Biochemist: The target is a putative stress protein, general stress protein 26, from the bacterial candidate phyla.

Target sequence: MTDGLLKHRLEKLRDFISEHKLAVIATVEPHYCLPQAAVVGFSIGKHFELYFGTSVYTRKYINIQKNPRVAFVIGWTKGKTVQYEGEAVELTAEEILEYKKNALGDVPSIAKYIHDEEMVFYKVRPKMIKYSDLSVDPWEVFELERFSY

Starting nanobody, numbered sequentially along the chain: QVQLQESGGGLEQAGDSLRLSCAASGLTVSFFNMGWFRQAPGKEREFVAYISVVDSDTYYTNSVKGRFTISRDNAKNTVYLQMNSLKPEDTAVYYCARGLANADPTNPANVYYWGQGTQVTVSS

The predicted pose of the binder on its target:
Amino acid sequence: MTDGLLKHRLEKLRDFISEHKLAVIATVEPHYCLPQAAVVGFSIGKHFELYFGTSVYTRKYINIQKNPRVAFVIGWTKGKTVQYEGEAVELTAEEILEYKKNALGDVPSIAKYIHDEEMVFYKVRPKMIKYSDLSVDPWEVFELERFSY
Amino acid sequence: QVQLQESGGGLEQAGDSLRLSCAASGLTVSFFNMGWFRQAPGKEREFVAYISVVDSDTYYTNSVKGRFTISRDNAKNTVYLQMNSLKPEDTAVYYCARGLANADPTNPANVYYWGQGTQVTVSS
């Protein structure tokens, strides 16, 4: 794949993902390796990382502790979707402070979670992202495993 | 406001036993990976023991296996380190720690909160 084609596909992916505030996350239950799914709010980072938070009371929190491999479905209407596979890593206290410093004043509702020690925040590093648009003929489908050029 | 407060340190003879306690406030110990690290004078802080949030699995550095036991009492919100058969080389400041999820528990860079530390001194 040429760098020009990669750049075009990455721009299309970012535009599509950025249109969405919710995703379905899939995680693996640690004893029987059962798939489990939930809705999460998320944001996308500069290098196609996903950021999300969850409470310590959720199944996904326990599942991720044993298996950091996660998958997301982003978008499911009008024949368009993204399937995103990655690895979740908890943000350090320094990383959370840097995020707050950069986002200060932008989203007041996020500020109320700053001191909630029963919430944990994750960065997901992408391994593979698949885009599908079945609303066009021929169908547009591509997979990417490289997220910089 | 999270506080991890260690207690139970002191001066012991080689071969003796000692139990350290880490009382937590602002943090529920059953929800997190918890551990003990230690630092001898002039040395880097090193991993001692760790208890996982999942199934309470435990892990130990090789030099303490069979002698030290990590545990927690969720009702008291407290983590313990039972130290048996103490040796002079166990002399250190012992730190309670809340570790990051999905990170190498033996690496001190993967600790989210540290306690204040408690001194353990073992004489021959």

Structural biologist: The structures and outcomes here are predicted rather than measured, so real binding may differ.

Biochemist: The first step is F31R/V53F in the nanobody. Does predicted binding go down?

Structural biologist: No, it goes up, and this becomes the best design so far. In CDR1, R31 keeps phenylalanine's contacts with target V56, Y57 and Y61, and adds a hydrogen bond to the V56 backbone. In CDR2, F53 reaches beyond target Q65 to Y61 and I62. The salt bridge to target K66 passes from binder D57 to D55. Neither mutation can take the credit yet.

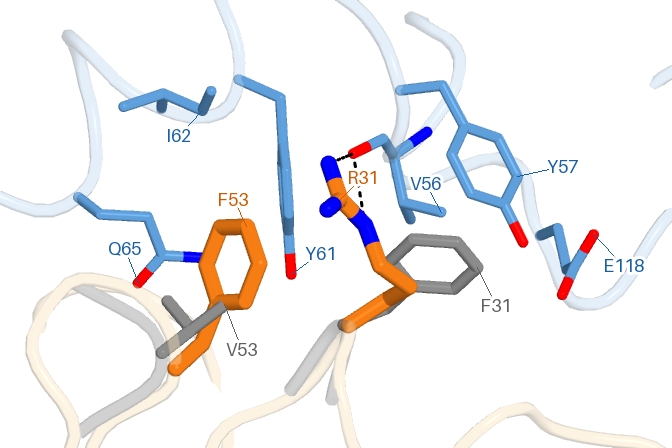
F31R/V53F, with old side chains in gray, new ones in orange, and target residues including V56, Y57, Y61, I62 and Q65 in blue. Only one of the repeated predictions is pictured each time, with dashes for its possible hydrogen bonds; the text counts only contacts that most of the models share.

Biochemist: Is complex formation favoured or disfavoured by R31F, with F53 left in place?

Structural biologist: Disfavoured, in the prediction. Phenylalanine still rests against target V56 and Y57, but its side chain cannot donate a hydrogen bond to the V56 backbone. That bond probably explains arginine's advantage, and R31 stays.

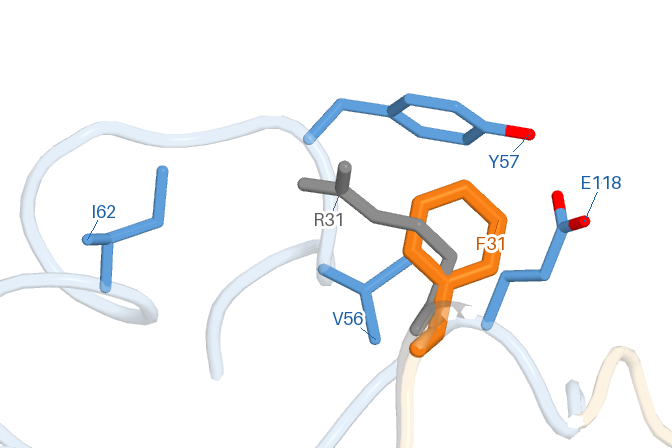
R31F beside target V56 and Y57.

Biochemist: Does the R31V/R98K variant lose affinity?

Structural biologist: Yes, predicted affinity falls sharply. The mutations replace the arginine bonded to target V56 and the CDR3 arginine that forms a salt bridge with target E90. No reliable bound arrangement emerges, so I cannot describe new contacts or divide the blame.

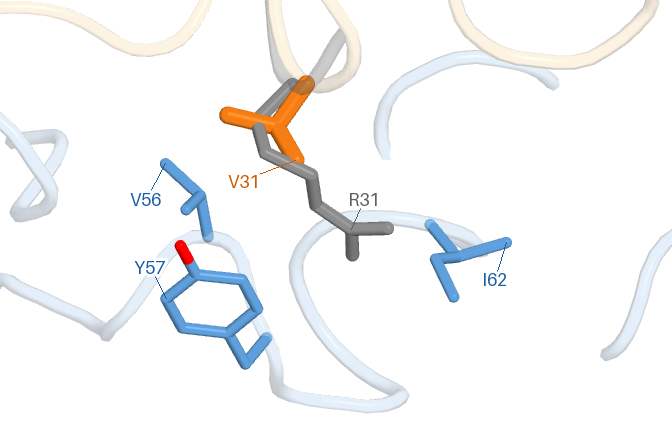
R31V with target V56, Y57 and I62.

Biochemist: Is binding lost with L100R/Y113G?

Structural biologist: Yes, modelled binding declines. Binder R100 keeps leucine's packing against target E90 and T92 and adds a hydrogen bond to the E90 backbone. Glycine, however, has no side chain to replace the tyrosine lying against target E117. That loss may outweigh the new bond, though the two effects are not separated.

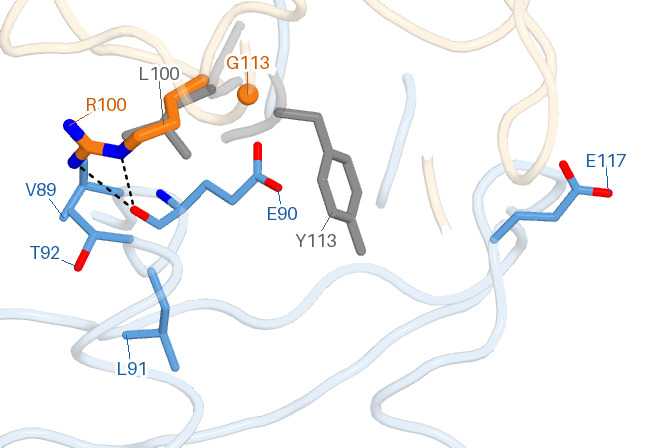
L100R/Y113G with target E90, T92 and E117.

Biochemist: Is F32I/N33L an improvement over the best design so far?

Structural biologist: No, it is predicted to be a large setback, with no dependable placement on the target. Binder F32 normally touches target V56, while binder N33 hydrogen bonds to target Q65. Aliphatic replacements remove both the ring and the amide, and either could matter.

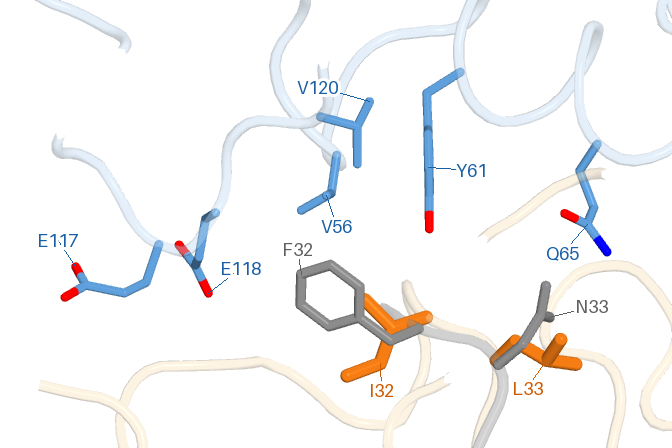
F32I/N33L near target V56, Y61 and Q65.

Biochemist: Would F53V be preferred for engaging the target?

Structural biologist: Yes, it is expected to bind better and is carried forward, leaving F31R as the only difference from the start. Valine now touches the same target residues as the ring, Y61, I62 and Q65, so the bulk seems unnecessary. Binder D57 takes back the salt bridge to target K66, while binder A101 and N102 gain packing against target Y122 and Q65, respectively. Perhaps the smaller residue lets the loops settle better.

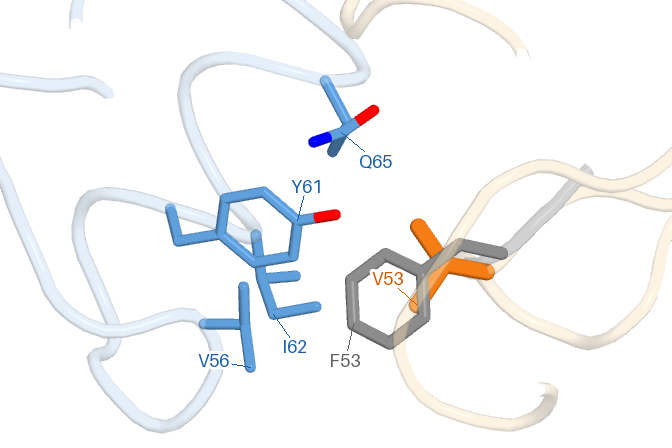
F53V facing target Y61, I62 and Q65.

Biochemist: After S52M, does binding go down?

Structural biologist: No, predicted binding stays about level, so the mutation is not kept. This CDR2 serine makes no consistent contact, and methionine only grazes target Q65 and K66. Binder V54 and D55 pick up target P30 and H31, while binder V53 loses target Y61, which may be an even trade.

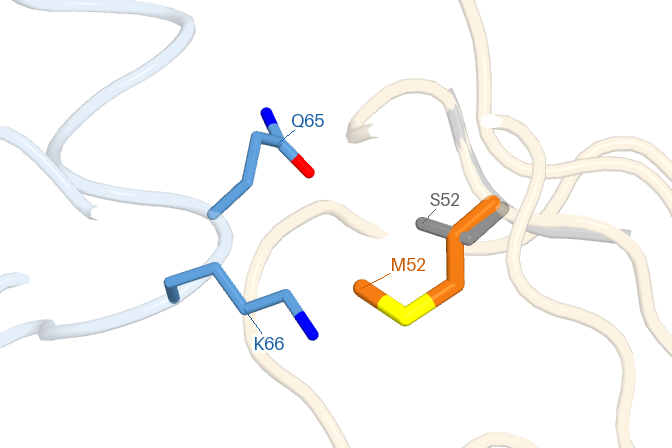
S52M near target Q65 and K66.

Biochemist: Does R98K/L100P favour or disfavour the complex?

Structural biologist: It strongly disfavours the modelled complex. Lysine keeps the positive charge but not the salt bridge to target E90, perhaps because it is shorter and lacks arginine's broad guanidinium group. Proline gives up leucine's packing against target E90 and T92, only skimming E90 and Q65. It also restricts the backbone, so both mutations may contribute.

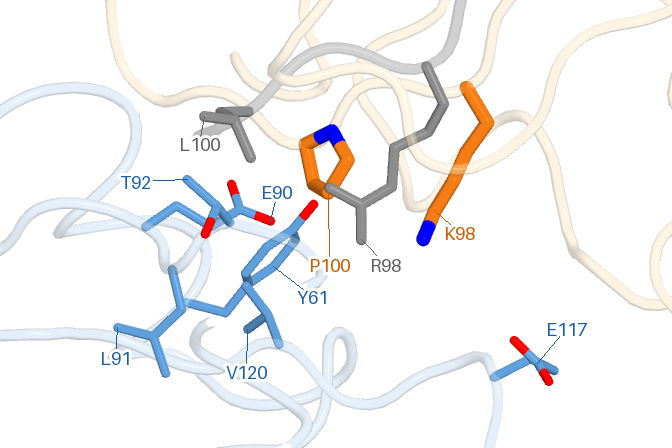
R98K/L100P with target E90, L91 and T92.

Biochemist: Does L100N alone cost affinity?

Structural biologist: Yes, computed affinity drops. Asparagine still touches target E90 but loses T92. Binder N102 gains a hydrogen bond to the target E90 backbone and leaves target Q65. Leucine's nonpolar branch probably suits the threonine's methyl group better than a small polar amide does.

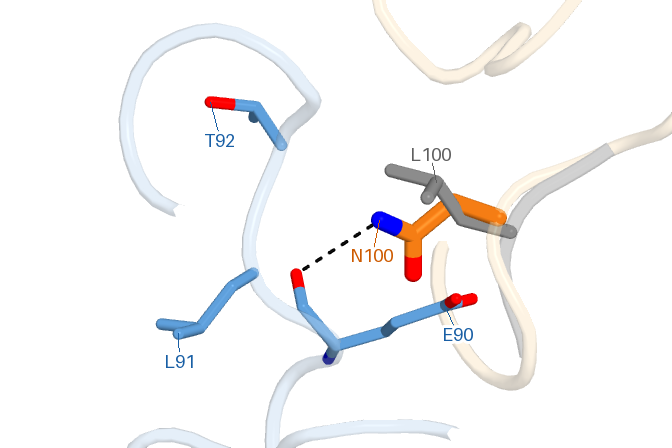
L100N beside target E90, L91 and T92.

Biochemist: Is binding lost with F32W?

Structural biologist: Yes, it is predicted to weaken. Tryptophan keeps the contact with target V56 and reaches V120 as well, but binder V54 loses target K66 and binder A101 loses target Y122. The larger ring may gain its local contact by nudging the other loops out of place.

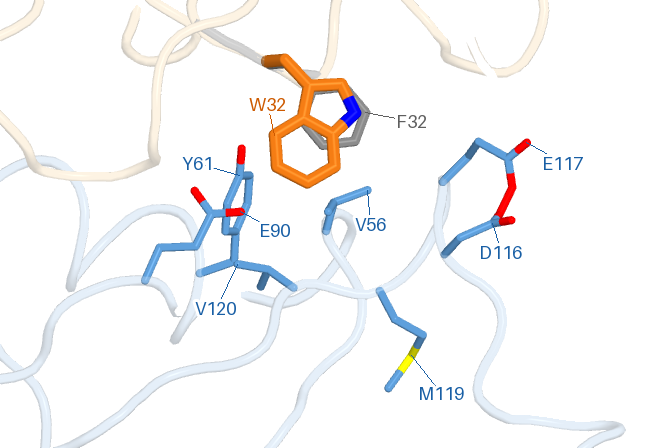
F32W with target V56 and V120.

Biochemist: Does R31F/G99Q improve on the best design so far?

Structural biologist: No, its predicted binding is far worse. F31 again lacks the hydrogen bond to the target V56 backbone. Binder G99 lightly brushes target E90, whereas glutamine finds no lasting partner. Binder N33 also loses its bond to target Q65, and binder V53 leaves target Y61 and I62. R31F alone costs less, which suggests that G99Q adds harm, although that comparison has phenylalanine at binder position 53.

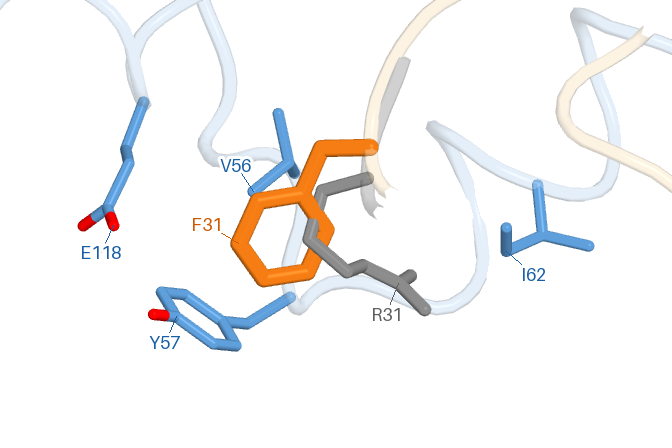
R31F with target V56, Y57 and I62.

Biochemist: Would R98K/N102L be preferred over the best design so far?

Structural biologist: No, the existing design is expected to bind much better. There, binder R98 pairs with target E90, and binder N102 lies against target I64, Q65 and P68. The variant has no trustworthy bound structure. Every pair containing R98K so far fares very badly, so I cannot assign the loss to leucine.

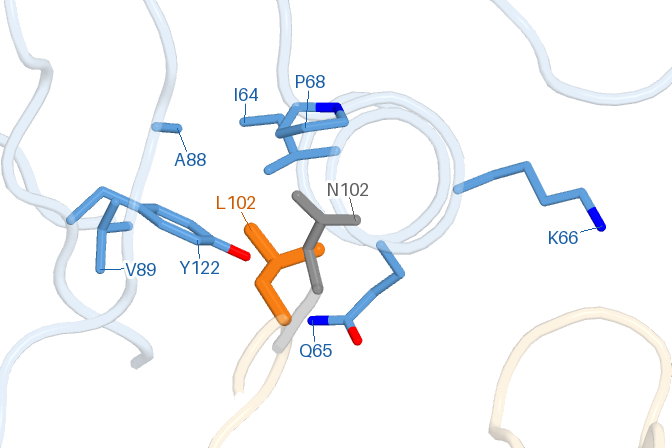
N102L near target I64, Q65 and P68.

Biochemist: Does binding go down after Y112V?

Structural biologist: Yes, it goes down in the prediction. This CDR3 tyrosine spreads across target T92 and the helix residues A93 and I96, while valine makes only glancing contact with A93. The patch seems to need a side chain with more reach and surface.

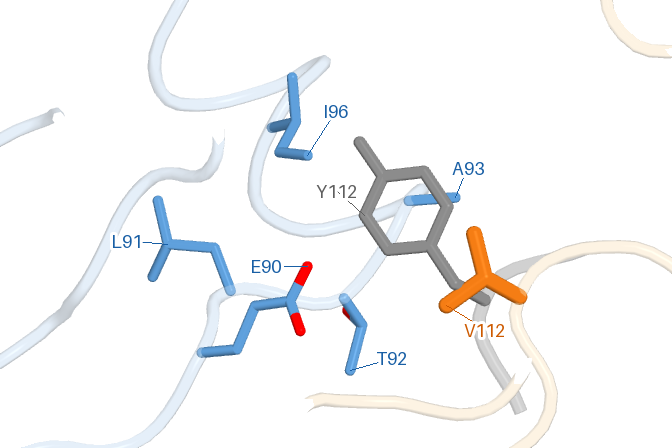
Y112V beside target T92, A93 and I96.

Biochemist: Is complex formation favoured or disfavoured by A101D/Y113F?

Structural biologist: Heavily disfavoured, with no convincing complex predicted. Binder A101 sits against target E90 and Y122 and hydrogen bonds to E90 through its backbone, so aspartate would put one negative charge beside another. Phenylalanine removes the hydroxyl that probably bonds binder Y113 to target E117. Both are plausible causes, but neither is isolated.

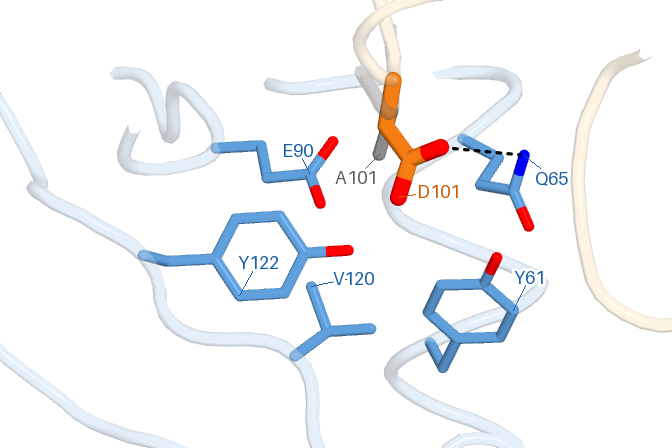
A101D with target E90 and Y122.

Biochemist: Does the R98N variant lose affinity?

Structural biologist: Yes, the expected loss is large, and the nanobody can no longer be placed with confidence. Asparagine is short and neutral, so it cannot reproduce the salt bridge to target E90. As a single mutation, this is the clearest evidence that binder R98 anchors the interface.

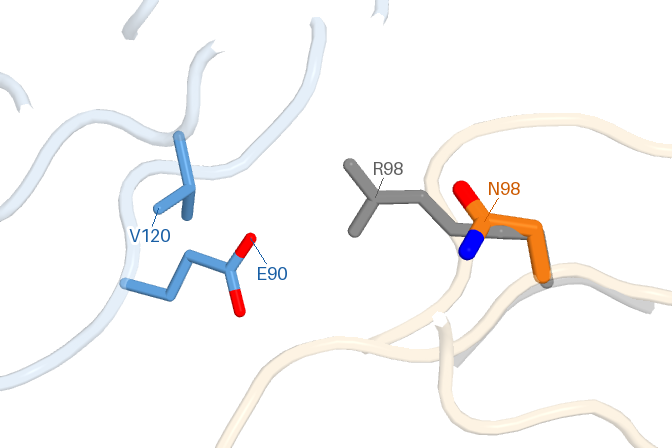
R98N near target E90 and V120.

Biochemist: Is binding lost with S52M/A103R?

Structural biologist: No, predicted binding improves, and both mutations are kept. Binder A103 has no regular partner, but arginine lies along target V89 and T92, hydrogen bonds to the E90 backbone and forms a salt bridge with E95, despite the nearby positive charges of target K123 and R125.

Binder M52 only brushes target Q65. Binder V53 loses its packing, while V54 and D55 gain contacts with target P30 and H31. Since S52M alone is about neutral, A103R probably supplies the gain.

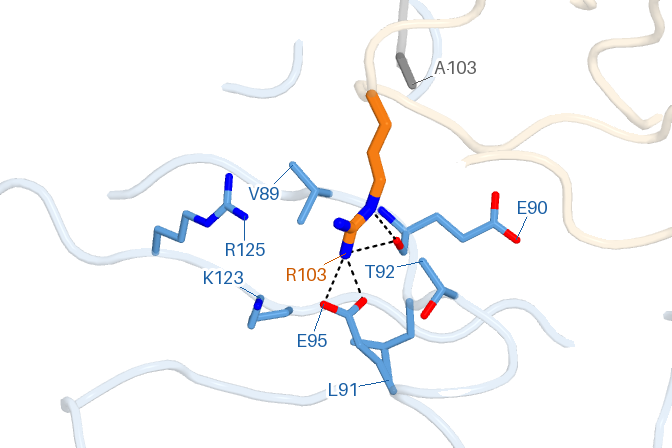
A103R among target V89, E90, T92, E95, K123 and R125.

Biochemist: Is R31E/D57I an improvement on that design?

Structural biologist: No, modelled binding is worse. Binder E31 keeps its packing and gains a hydrogen bond to target Y57, but loses the one to the target V56 backbone. Binder I57 makes no sustained contact, leaving binder D55 to take over the salt bridge to target K66. Hydrogen bonds to target H31 and Q65 also disappear, along with packing against P30. Either mutation could be responsible.

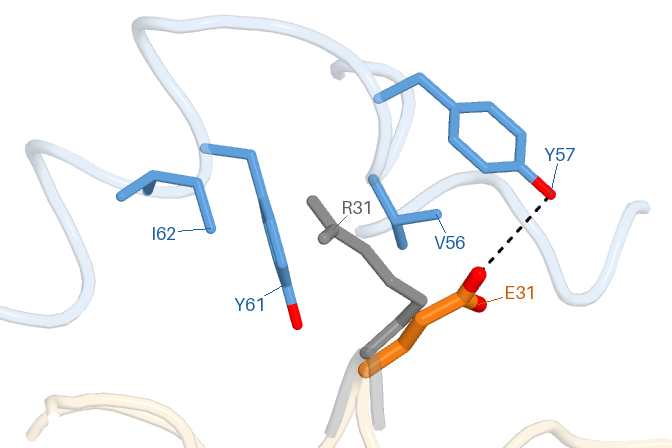
R31E beside target V56, Y57 and Y61.

Biochemist: Which design is best overall?

Structural biologist: The one carrying F31R/S52M/A103R. It is predicted to bind far better than the start, with moderate confidence in the interface.

Final sequence: QVQLQESGGGLEQAGDSLRLSCAASGLTVSRFNMGWFRQAPGKEREFVAYIMVVDSDTYYTNSVKGRFTISRDNAKNTVYLQMNSLKPEDTAVYYCARGLANRDPTNPANVYYWGQGTQVTVSS

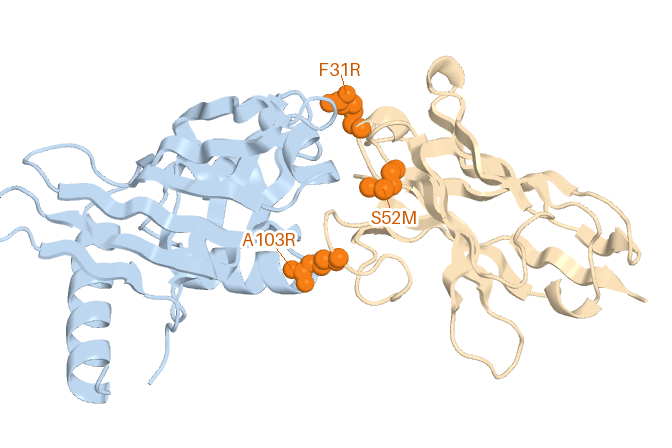
The whole final complex, with the target in pale blue, the binder in pale orange and the side chains of F31R/S52M/A103R as orange spheres.

Biochemist: What does this target want from a binder?

Structural biologist: The predictions favour a CDR3 built around target E90. Binder R98 pairs with its charge, the small A101 bonds to it through the backbone, and R103 reaches both its backbone and target E95. Around them, binder L100 and Y112 cover the patch at target T92, and binder Y113 hydrogen bonds to target E117.

In CDR1, they favour arginine at 31 to pack and donate a hydrogen bond to target V56, phenylalanine at 32, and probably the N33 amide facing target Q65. CDR2 offers an aspartate to target K66, while its position 52 accepts serine or methionine.

They argue against replacing binder R98, shortening L100 or Y112, or adding bulk at 32 or 53. Replacing binder G99 or putting an acid at 101 also looks risky, though that evidence comes only from paired mutations.